# Designing an antibody Fv against a Halomonas peptidase M23 protein

The target, a peptidase M23 domain-containing protein from Halomonas (its residues carry no prefix): MRRFGADSRGTLQPMLLATQAGAKAQAVAPGEVRFADGMRQLGDVVIIHHADNLQTVYALCERILVRVGQQVSAGDPLCDVGQSSTTQRYDLLFDLRQGGKPIDPRQVLR

The starting Fv (heavy chain H: and light chain L:, each numbered sequentially): VH: EVQLQESGPSLVKPSQTLSLTCSVTGDSITNGDWNWIRKFPGNKLEYMGYIDSDGDTYYSPSLKSRISITRDTSKNQHYLQLNSVTSEDTATYYCASNDLSYFPFFDYWGQGTTLTVSS VL: DIVMTQSHKFMSTSVGHRVSITCKASQDVSYRLAWYQQKPGQSPKLLIYWASSRYTGVPDRFTGSGSGTDFTLTISNVQSEDLADYFCQQLKSLPYTFGGGTKLEIK

Predicted complex (target, then binder):
């Protein structure tokens, strides 16, 4: 599990958010999908560009529900959360960035 | 803040092996990806390869038979080795990092070290 | 390998003017495109990522646009400190190739 907070890079770490079987990752705010594909060791990944130069990352998905260039609204489903073969849990990897630097994701998850 | 510094010889003879060190401060090299790039006379940039946070490597196909990237996590250093150099390997060599695989853009660069291959 | 082409190796402009630097990919790279600035005697610095997002600390006079194969870096209200080489880089497929660079001169 990665914890938020500054590390030796002066950057925040991505979060693992506990979910349940059948859960869908939902957009935290309106934006445009900039990436929607698989990545090694990250399962399927969705990345969204938002206002104020913010980006959100949703990883460890098992199925993508959106396409690159798609406009989304807050709450729109982005992907089905996958199951870890190791832990059997349904955890979503989530990261929030501004200007390429991670920022505390709890400001958009509250 | 992450800082990268390249070091090594400035002059190497043809057929020798180039060995360069990238020293990292401000973070562990077990975080993020660690890349080597070189800039030729004439301003052309070439991506050489990486070593990732797990220690797995990628080498560009044009260099694959000659290149090796390794690391020493206790010294927080990673290393470039290039065998059988020729004058065409004369370049400024940079190490650079990207944060995670979903942020592949090189946000930190070393100062660069210039290597001349000459007899 | 994906070939990245910057058609103008050399561009000249004046302070306060607007300049556009182009980059063309030989195949679709989606939004996986970066722009770097390299001032004389310095290392490259990341300006733009995901084709149009400004890296932290980059002035808003730098604007990236495009997707797929055709990309543009626009510098509005050019300042004397913008004298540099500008490189695009695709990050869709390894090896992550760079464009040939565009040198911007300020009169």
């Amino acid at each position: 599990m990665r914890r938020f907070g500054a590390d030796s890079r002066g950057t925040l770490q991505p979060m693992l958010l506990a979910t349940q079987a059948g859960a869908k990752a939902q957009a935290v705010a309106p934006g445009e999908v900039r990436f929607a594909d698989g990545m090694r060791q990250l399962g399927d990944v969705v990345i969204i560009h938002h206002a104020d130069n913010l980006q959100t990352v949703y990883a460890l998905c098992e199925r993508i529900l959106v396409r690159v260039g798609q406009q989304v609204s807050a709450g729109d489903p982005l992907c089905d959360v996958g199951q870890s073969s190791t832990t059997q849990r349904y955890d979503l990897l989530f990261d929030l960035r501004q200007g390429g630097k991670p920022i505390d994701p709890r400001q958009v998850l509250r | 803040e992450v800082q990268l510094q390249e070091s090594g010889p400035s002059l190497v003879k043809p057929s020798q092996t180039l060995s360069l060190t990238c020293s990292v401060t401000g973070d562990s090299i077990t975080n993020g990806d660690w890349n080597w790039i070189r800039k030729f006379p004439g301003n052309k940039l070439e991506y050489m390869g990486y070593i990732d946070s797990d220690g797995d490597t990628y080498y560009s196909p044009s260099l694959k038979s000659r290149i090796s990237i390794t690391r020493d996590t206790s010294k927080n250093q990673h290393y470039l080795q290039l065998n059988s150099v020729t004058s065409e390997d004369t370049a400024t060599y940079y190490c650079a990092s990207n944060d995670l695989s979903y942020f592949p853009f090189f946000d930190y660069w070393g100062q660069g070290t210039t290597l001349t291959v000459s007899s | 390998d994906i070939v990245m082409t910057q058609s103008h190796k050399f561009m000249s402009t004046s302070v306060g003017h607007r300049v556009s630097i182009t980059c063309k990919a030989s195949q679709d790279v989606s939004y996986r495109l970066a722009w770097y600035q390299q001032k004389p005697g310095q290392s490259p610095k990341l300006l733009i990522y995901w084709a149009s997002s400004r890296y932290t600390g980059v002035p808003d006079r730098f604007t990236g646009s495009g997707s797929g194969t055709d990309f543009t870096l626009t510098i509005s209200n050019v300042q004397s400190e913008d004298l540099a080489d500008y490189f695009c880089q695709q990050l869709k497929s390894l090896p992550y190739t760079f464009g040939g660079g565009t040198k911007l001169e300020i009169k």

All structures and binding outcomes here are computed, and none has been checked by experiment.

## The heavy-chain loops and their light-chain neighbours

Problem 1. Evaluate the effect of H:p.Gly26Val, H:p.Phe103Ile and L:p.Tyr31His on affinity. H:Gly26 grazes target Ser8 and Arg9, H:Phe103 rests on Gly100, and L:Tyr31 hydrogen-bonds to Glu32 while lying against Arg34 and Val68.

Solution. Predicted affinity decreases, so the starting design remains the running best. H:Val26 meets Arg9, but H:Ile103 makes only faint contacts and L:His31 keeps only Arg34. Shrinking two aromatic side chains may be the cost, though neither is tested alone.

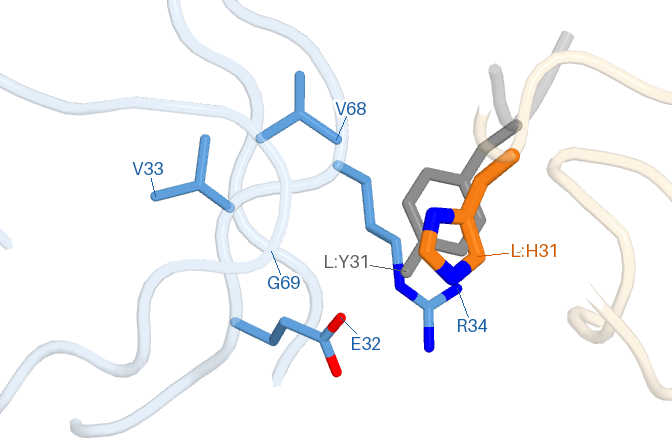
L:p.Tyr31His near Glu32, Arg34 and Val68, with the old side chain gray, the new one orange and target residues blue. Only one of the repeated predictions is pictured each time, with dashes for its possible hydrogen bonds; the text goes by what most predictions agree on, which may be fewer bonds.

Problem 2. In CDR-H1, H:Asn31 brushes Ser8 and Arg9. Is H:p.Asn31Asp bad news for binding?

Solution. No, the prediction is neutral, and the substitution is dropped. H:Asp31 forms a salt bridge with Arg9, perhaps too exposed to water to add much.

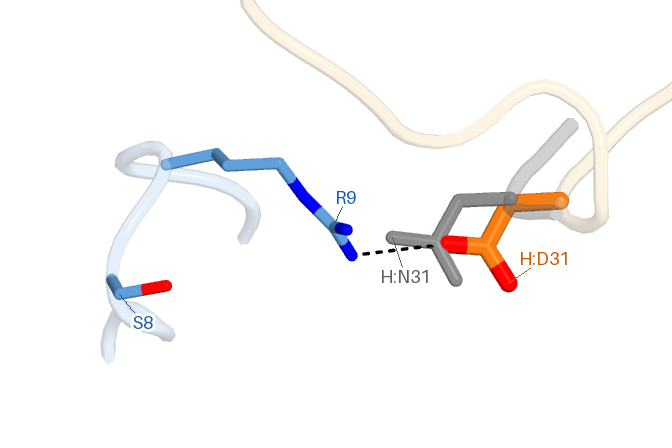
H:p.Asn31Asp beside Ser8 and Arg9.

Problem 3. H:Asp27 hydrogen-bonds to Ser8 and pairs with Arg9, H:Phe103 touches Gly100, and L:Arg32 lies on Phe35. Does a design with H:p.Asp27Ile, H:p.Phe103Lys and L:p.Arg32Gly retain less affinity than the running best?

Solution. Yes, it is predicted to retain less and is discarded. H:Ile27 touches Arg9 without the polar bonds, H:Lys103 hardly reaches Gly100, and L:Gly32 leaves Phe35. Any of these losses could matter.

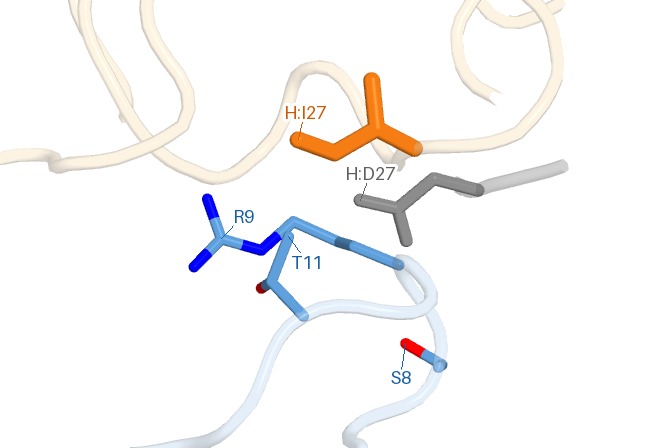
H:p.Asp27Ile near Ser8, Arg9 and Thr11.

Problem 4. H:Asn98, in CDR-H3, only skims Arg9. Report the expected outcome of H:p.Asn98Ile.

Solution. Binding is likely comparable, so the running best stands. H:Ile98 stays just as peripheral, and two light-chain contacts with Gly99 and Gly100 lapse without evident cost.

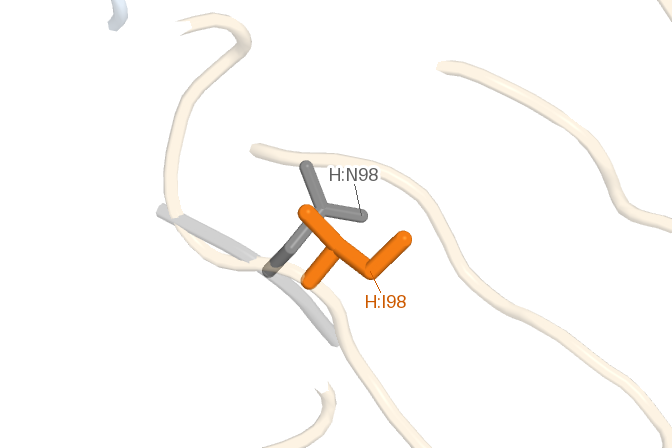
H:p.Asn98Ile, with no target residue close enough to draw.

Problem 5. H:Ser101, in CDR-H3, lightly touches Met39 and Leu42. How does H:p.Ser101Ile affect affinity?

Solution. Predicted affinity increases, and this becomes the running best. H:Ile101 settles against Met39, Arg40 and Leu42. Its branched hydrocarbon probably covers a greasy patch that the small, polar serine leaves open.

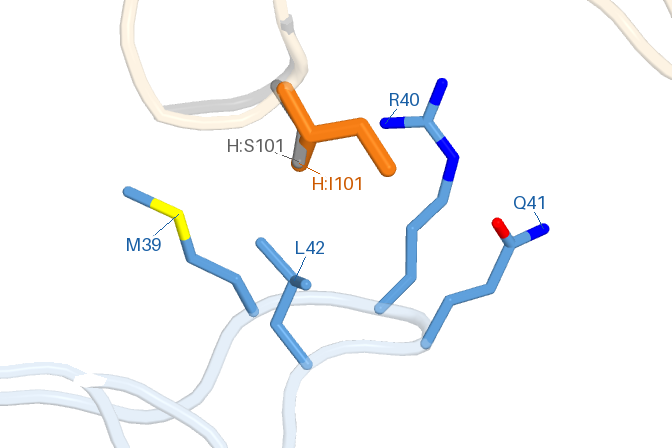
H:p.Ser101Ile among Met39, Arg40, Gln41 and Leu42.

Problem 6. In CDR-L2, the backbone of L:Arg54 hydrogen-bonds to Asn53. Does L:p.Arg54Leu hurt binding?

Solution. No, modelled binding is about the same, and the arginine stays. L:Leu54 makes the same bond, which needs no particular side chain.

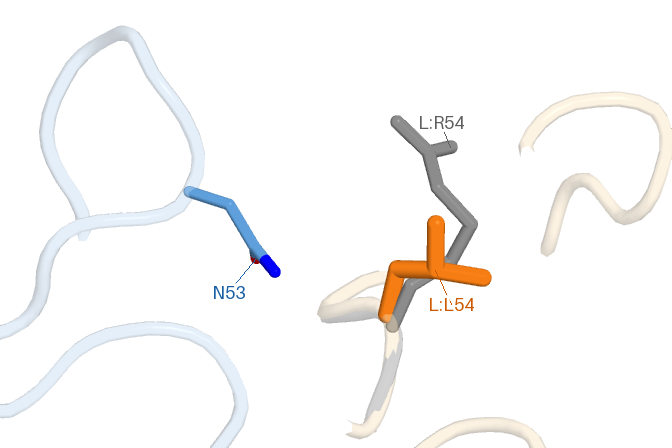
L:p.Arg54Leu beside Asn53.

## CDR-H3 and the target's basic residues

Problem 7. H:Leu100 grazes Asp95 and Arg97, H:Ile101 covers Met39, Arg40 and Leu42, and H:Asp107 brushes Lys101. Is less affinity retained with H:p.Leu100Tyr, H:p.Ile101Ser and H:p.Asp107Ala?

Solution. Yes, less is predicted, and none is kept. H:Tyr100 leans on Arg97, but H:Ser101 largely uncovers the hydrophobic patch and H:Ala107 has no stable contact. Undoing the earlier gain is a plausible cause, though it is not isolated.

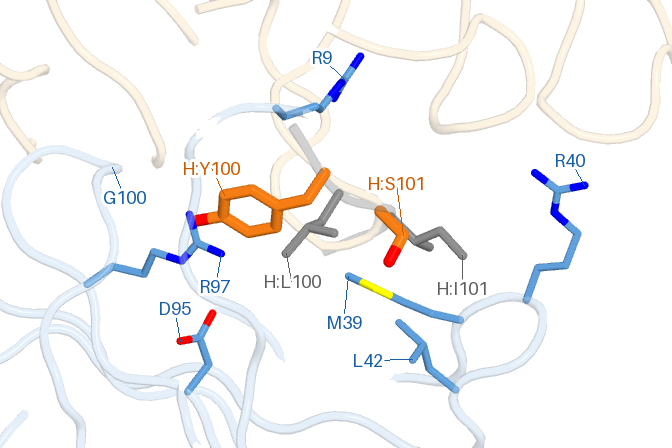
H:p.Ile101Ser and H:p.Leu100Tyr near Met39, Leu42, Asp95 and Arg97.

Problem 8. H:Asp99 forms salt bridges with Arg9 and Arg97, H:Leu100 grazes Asp95 and Arg97, and L:Ser52 hydrogen-bonds to Arg34. What is expected of H:p.Asp99Ile, H:p.Leu100Tyr and L:p.Ser52Asp?

Solution. Binding is likely improved, and all three join the running best. H:Ile99 has no lasting contact, but H:Tyr100 and H:Tyr102 now lie against Arg97, and L:Asp52 pairs with Arg34. Aromatic rings suit arginine's flat, charged end and may offset the lost bridges, but this design cannot apportion credit.

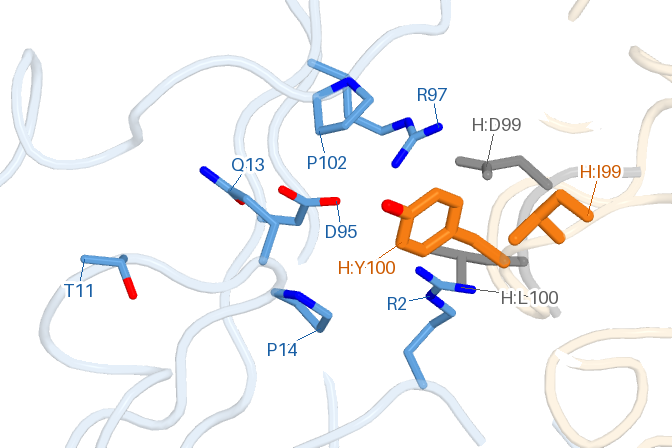
H:p.Leu100Tyr and H:p.Asp99Ile near Thr11, Pro14, Arg97 and Pro102.

Problem 9. H:Asp33 pairs with Arg40, H:Tyr100 rests on Arg97, and L:Tyr55 lies over Gly100 and Lys101, hydrogen-bonding to the lysine. Evaluate H:p.Asp33Pro, H:p.Tyr100Arg and L:p.Tyr55His.

Solution. Predicted affinity falls, and the running best is unchanged. H:Pro33 loses the salt bridge, H:Arg100 puts positive charge beside Arg97, and L:His55 only skims its loop. Repulsion and lost contact could both contribute.

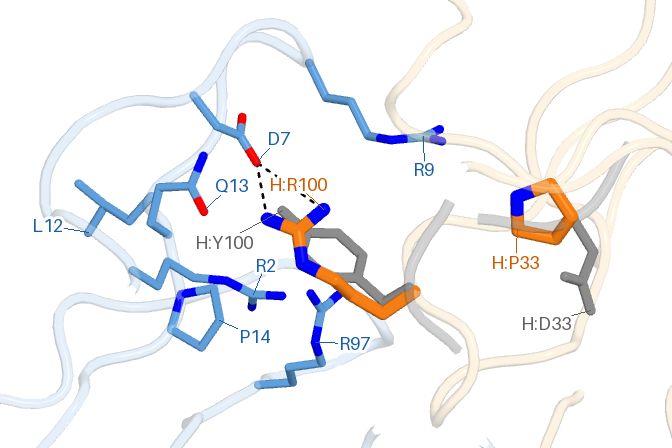
H:p.Tyr100Arg and H:p.Asp33Pro near Arg9, Pro14 and Arg97.

Problem 10. In CDR-L1, L:Arg32 lies on Phe35 and forms a salt bridge with Asp37. Does binding suffer with L:p.Arg32Gln?

Solution. No, it is predicted to hold level, and the arginine stays. L:Gln32 loses the bridge but keeps Phe35, suggesting that a slim, flexible side chain matters more than charge.

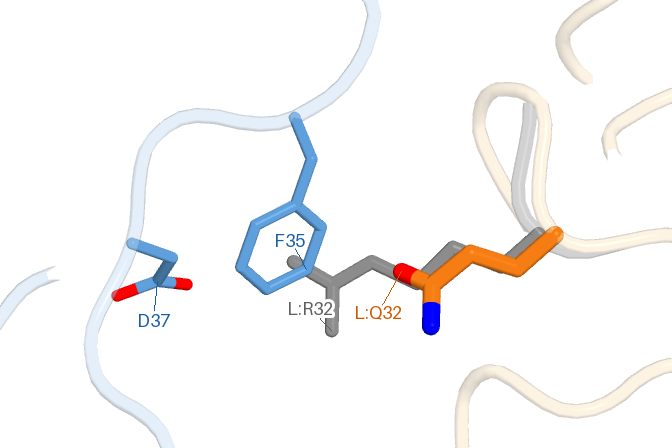
L:p.Arg32Gln beside Phe35 and Asp37.

Problem 11. H:Asp107, in CDR-H3, now has no stable target contact. Does the H:p.Asp107Glu design retain less affinity?

Solution. No, it retains about the same in the model and is not adopted. The longer glutamate reaches Lys101, but this salt bridge may barely repay the cost of shedding water.

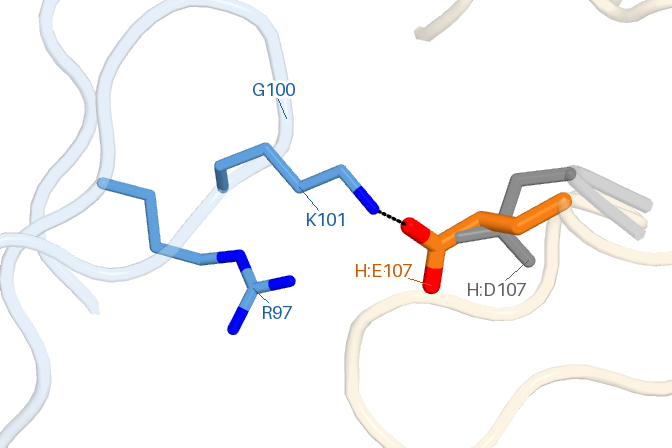
H:p.Asp107Glu near Arg97, Gly100 and Lys101.

Problem 12. H:Asp27, in CDR-H1, no longer holds the target steadily. Report the expected outcome of H:p.Asp27Pro.

Solution. Binding is likely comparable, and the aspartate remains. H:Pro27 is equally detached, so little seems to be at stake, although H:Ile101 loses contact with Met39 and Gln41.

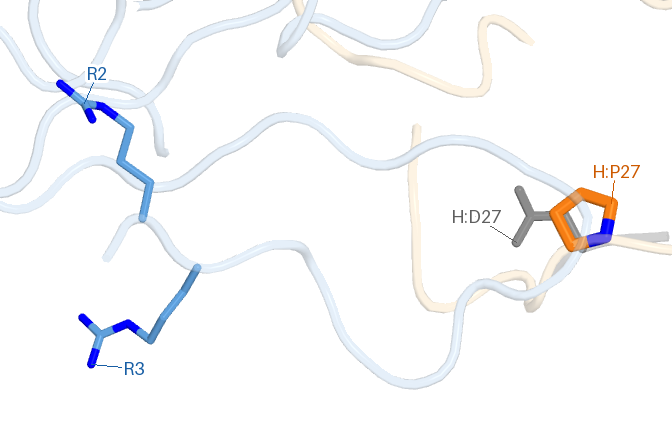
H:p.Asp27Pro near Arg2 and Arg3.

Problem 13. H:Tyr100 rests on Arg97. What does H:p.Tyr100Leu alone do to affinity?

Solution. Predicted affinity decreases, so the tyrosine stays. H:Leu100 still touches Arg97, but H:Tyr102 loses that contact, and H:Ser53 and H:Ile101 let go of Gln41. The tyrosine thus earns its place, possibly by positioning its neighbours as well.

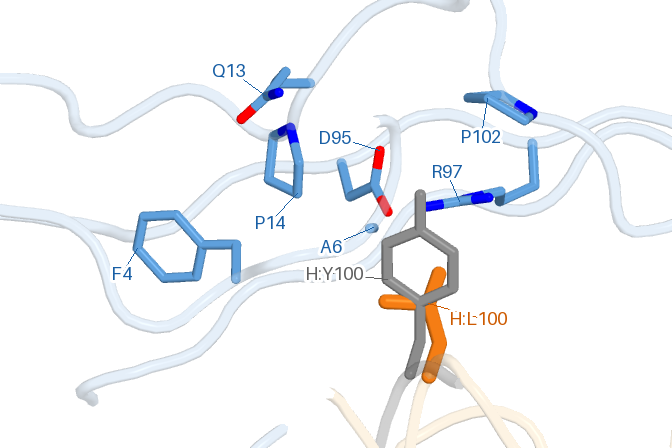
H:p.Tyr100Leu near Pro14, Asp95, Arg97 and Pro102.

## The light chain along the Gly99 loop and the Phe35 strand

Problem 14. H:Ser53 hydrogen-bonds to Gln41, and H:Tyr100 rests on Arg97. Framework residue L:Tyr49 lies against Gln55, Gly99 and Gly100, hydrogen-bonding to Gln55 and both glycine backbones. Are H:p.Ser53Tyr, H:p.Tyr100Ile and L:p.Tyr49Gly bad news?

Solution. Yes, modelled binding suffers, and they are discarded. The Fv shifts on the target: H:Tyr53 keeps the Gln41 bond and reaches Arg2, H:Ile100 moves to Phe4, and L:Gly49 holds nothing. Removing two well-placed rings probably outweighs adding one.

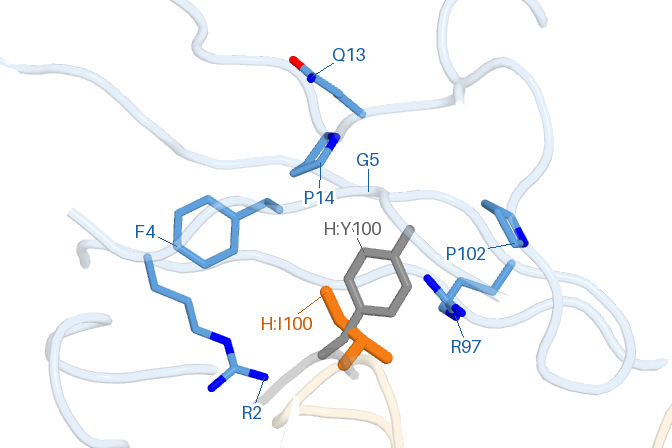
H:p.Tyr100Ile near Phe4, Pro14 and Arg97.

Problem 15. In CDR-L2, L:Tyr55 covers Gly100 and Lys101 and hydrogen-bonds to the latter. Does L:p.Tyr55His alone retain less affinity?

Solution. Yes, the prediction is lower, so the tyrosine remains. L:His55 merely grazes Gly99 and Gly100. Its smaller ring apparently cannot reproduce the tyrosine's reach to Lys101.

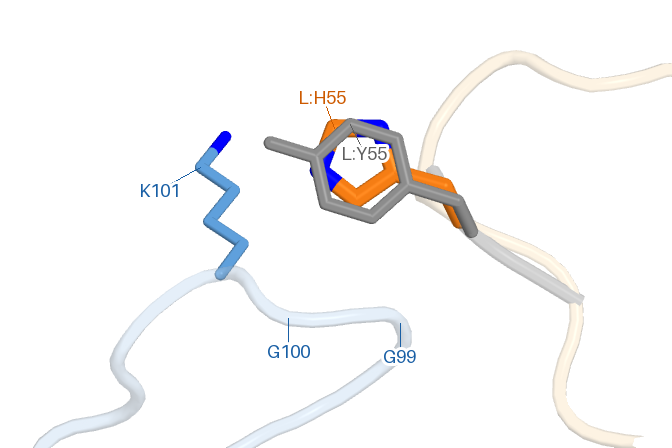
L:p.Tyr55His beside Gly99, Gly100 and Lys101.

Problem 16. L:Leu91, in CDR-L3, has no stable target contact. What outcome is expected for L:p.Leu91Val?

Solution. Binding is likely improved, making this the running best. L:Val91 also stays off the target, while H:Tyr50 gains packing against Arg40. The contacts do not really explain the gain, which may reflect a subtle repositioning of the loops.

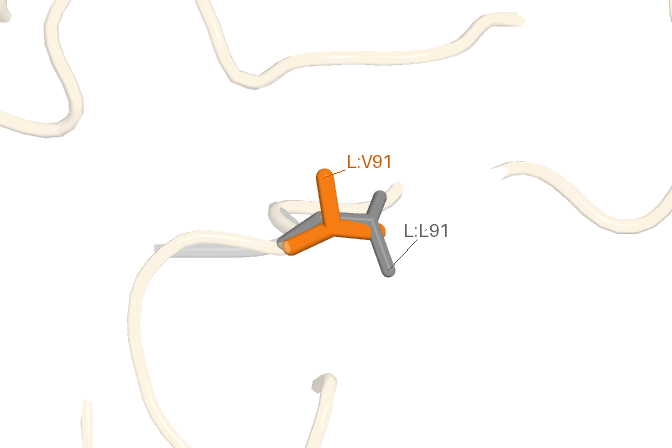
L:p.Leu91Val, with no target residue near enough to show.

Problem 17. H:Asp54 hydrogen-bonds to Gln41, the L:Arg54 backbone bonds to Asn53, and L:Tyr55 holds Gly100 and Lys101. Evaluate H:p.Asp54Ser, L:p.Arg54Lys and L:p.Tyr55Ile.

Solution. Predicted affinity drops sharply, and none is kept. L:Lys54 preserves the backbone bond, but H:Ser54 hardly touches Gln41, L:Ile55 loses Lys101, and H:Tyr100 releases Leu12 and Pro102. Losing L:Tyr55 fits the histidine result, though it may not account for the whole drop.

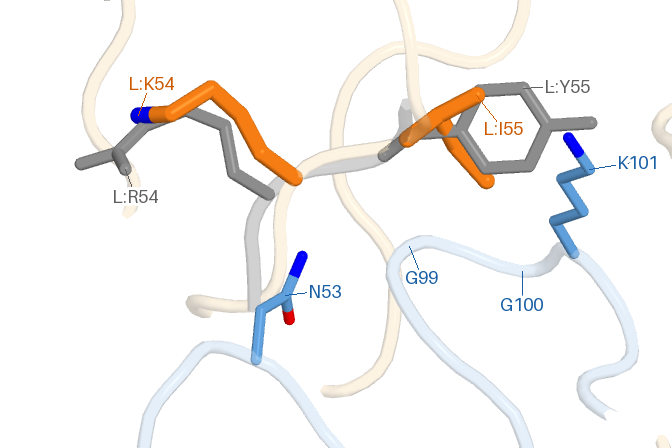
L:p.Tyr55Ile and L:p.Arg54Lys near Asn53, Gly99, Gly100 and Lys101.

Problem 18. L:Arg32 lies against Phe35 and Asp37, forming a salt bridge with the aspartate. Does L:p.Arg32Tyr harm binding?

Solution. Yes, modelled binding suffers badly, and the arginine stays. L:Tyr32 only brushes Arg34 and Phe35, the Fv shifts, and H:Tyr100 loses its Arg97 packing and Leu12 bond. Since glutamine is tolerated earlier, the rigid, bulky ring is a likelier cause than the lost charge.

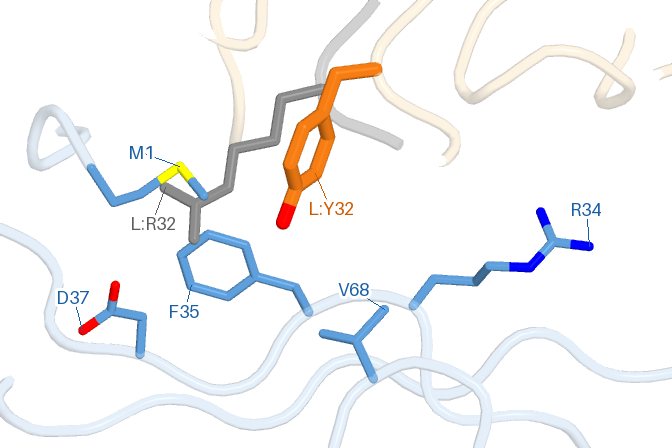
L:p.Arg32Tyr near Arg34, Phe35 and Asp37.

## The whole interface

Design 16 is the overall best, with a confidently modelled interface and far better predicted binding than the start. It carries H:p.Asp99Ile, H:p.Leu100Tyr, H:p.Ser101Ile, L:p.Ser52Asp and L:p.Leu91Val.

Its sequence: VH: EVQLQESGPSLVKPSQTLSLTCSVTGDSITNGDWNWIRKFPGNKLEYMGYIDSDGDTYYSPSLKSRISITRDTSKNQHYLQLNSVTSEDTATYYCASNIYIYFPFFDYWGQGTTLTVSS VL: DIVMTQSHKFMSTSVGHRVSITCKASQDVSYRLAWYQQKPGQSPKLLIYWADSRYTGVPDRFTGSGSGTDFTLTISNVQSEDLADYFCQQVKSLPYTFGGGTKLEIK

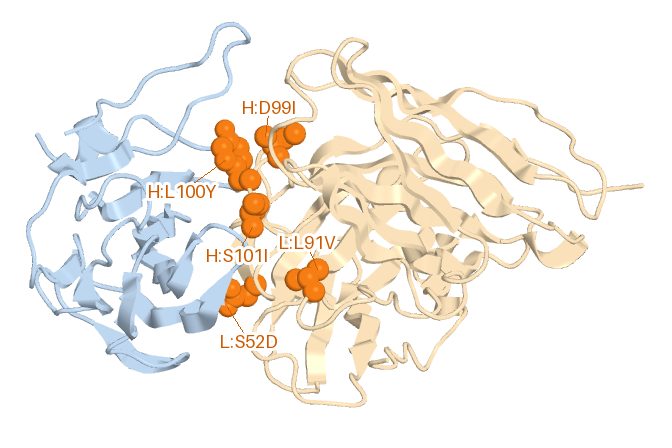
The final complex, with the target pale blue, the binder pale orange and side chains that differ from the start as orange spheres.

The predictions favor a hydrophobic and aromatic CDR-H3. H:Ile101 covers Met39 and Leu42, while H:Tyr100 meets Thr11, Arg97 and Pro102 and bonds to the Leu12 backbone. H:Tyr102, never varied, lies against Met39, Leu42, Val57, Leu93 and Arg97 and bonds to Asp95.

On the light chain, they favor tyrosine at L:55 for Gly100 and Lys101, a flexible arginine or glutamine at L:32 against Phe35, and valine over leucine at L:91. L:Tyr31, L:Tyr49 and H:Phe103 look worth keeping, though each is replaced only in combination. Acidic side chains at H:33 and H:52 face Arg40, and one at L:52 faces Arg34, but extra salt bridges from H:31 or H:107 bring no predicted gain.

The predictions argue against smaller side chains in place of H:Tyr100 or L:Tyr55, a bulky ring at L:32 and, less certainly, positive charge beside Arg97.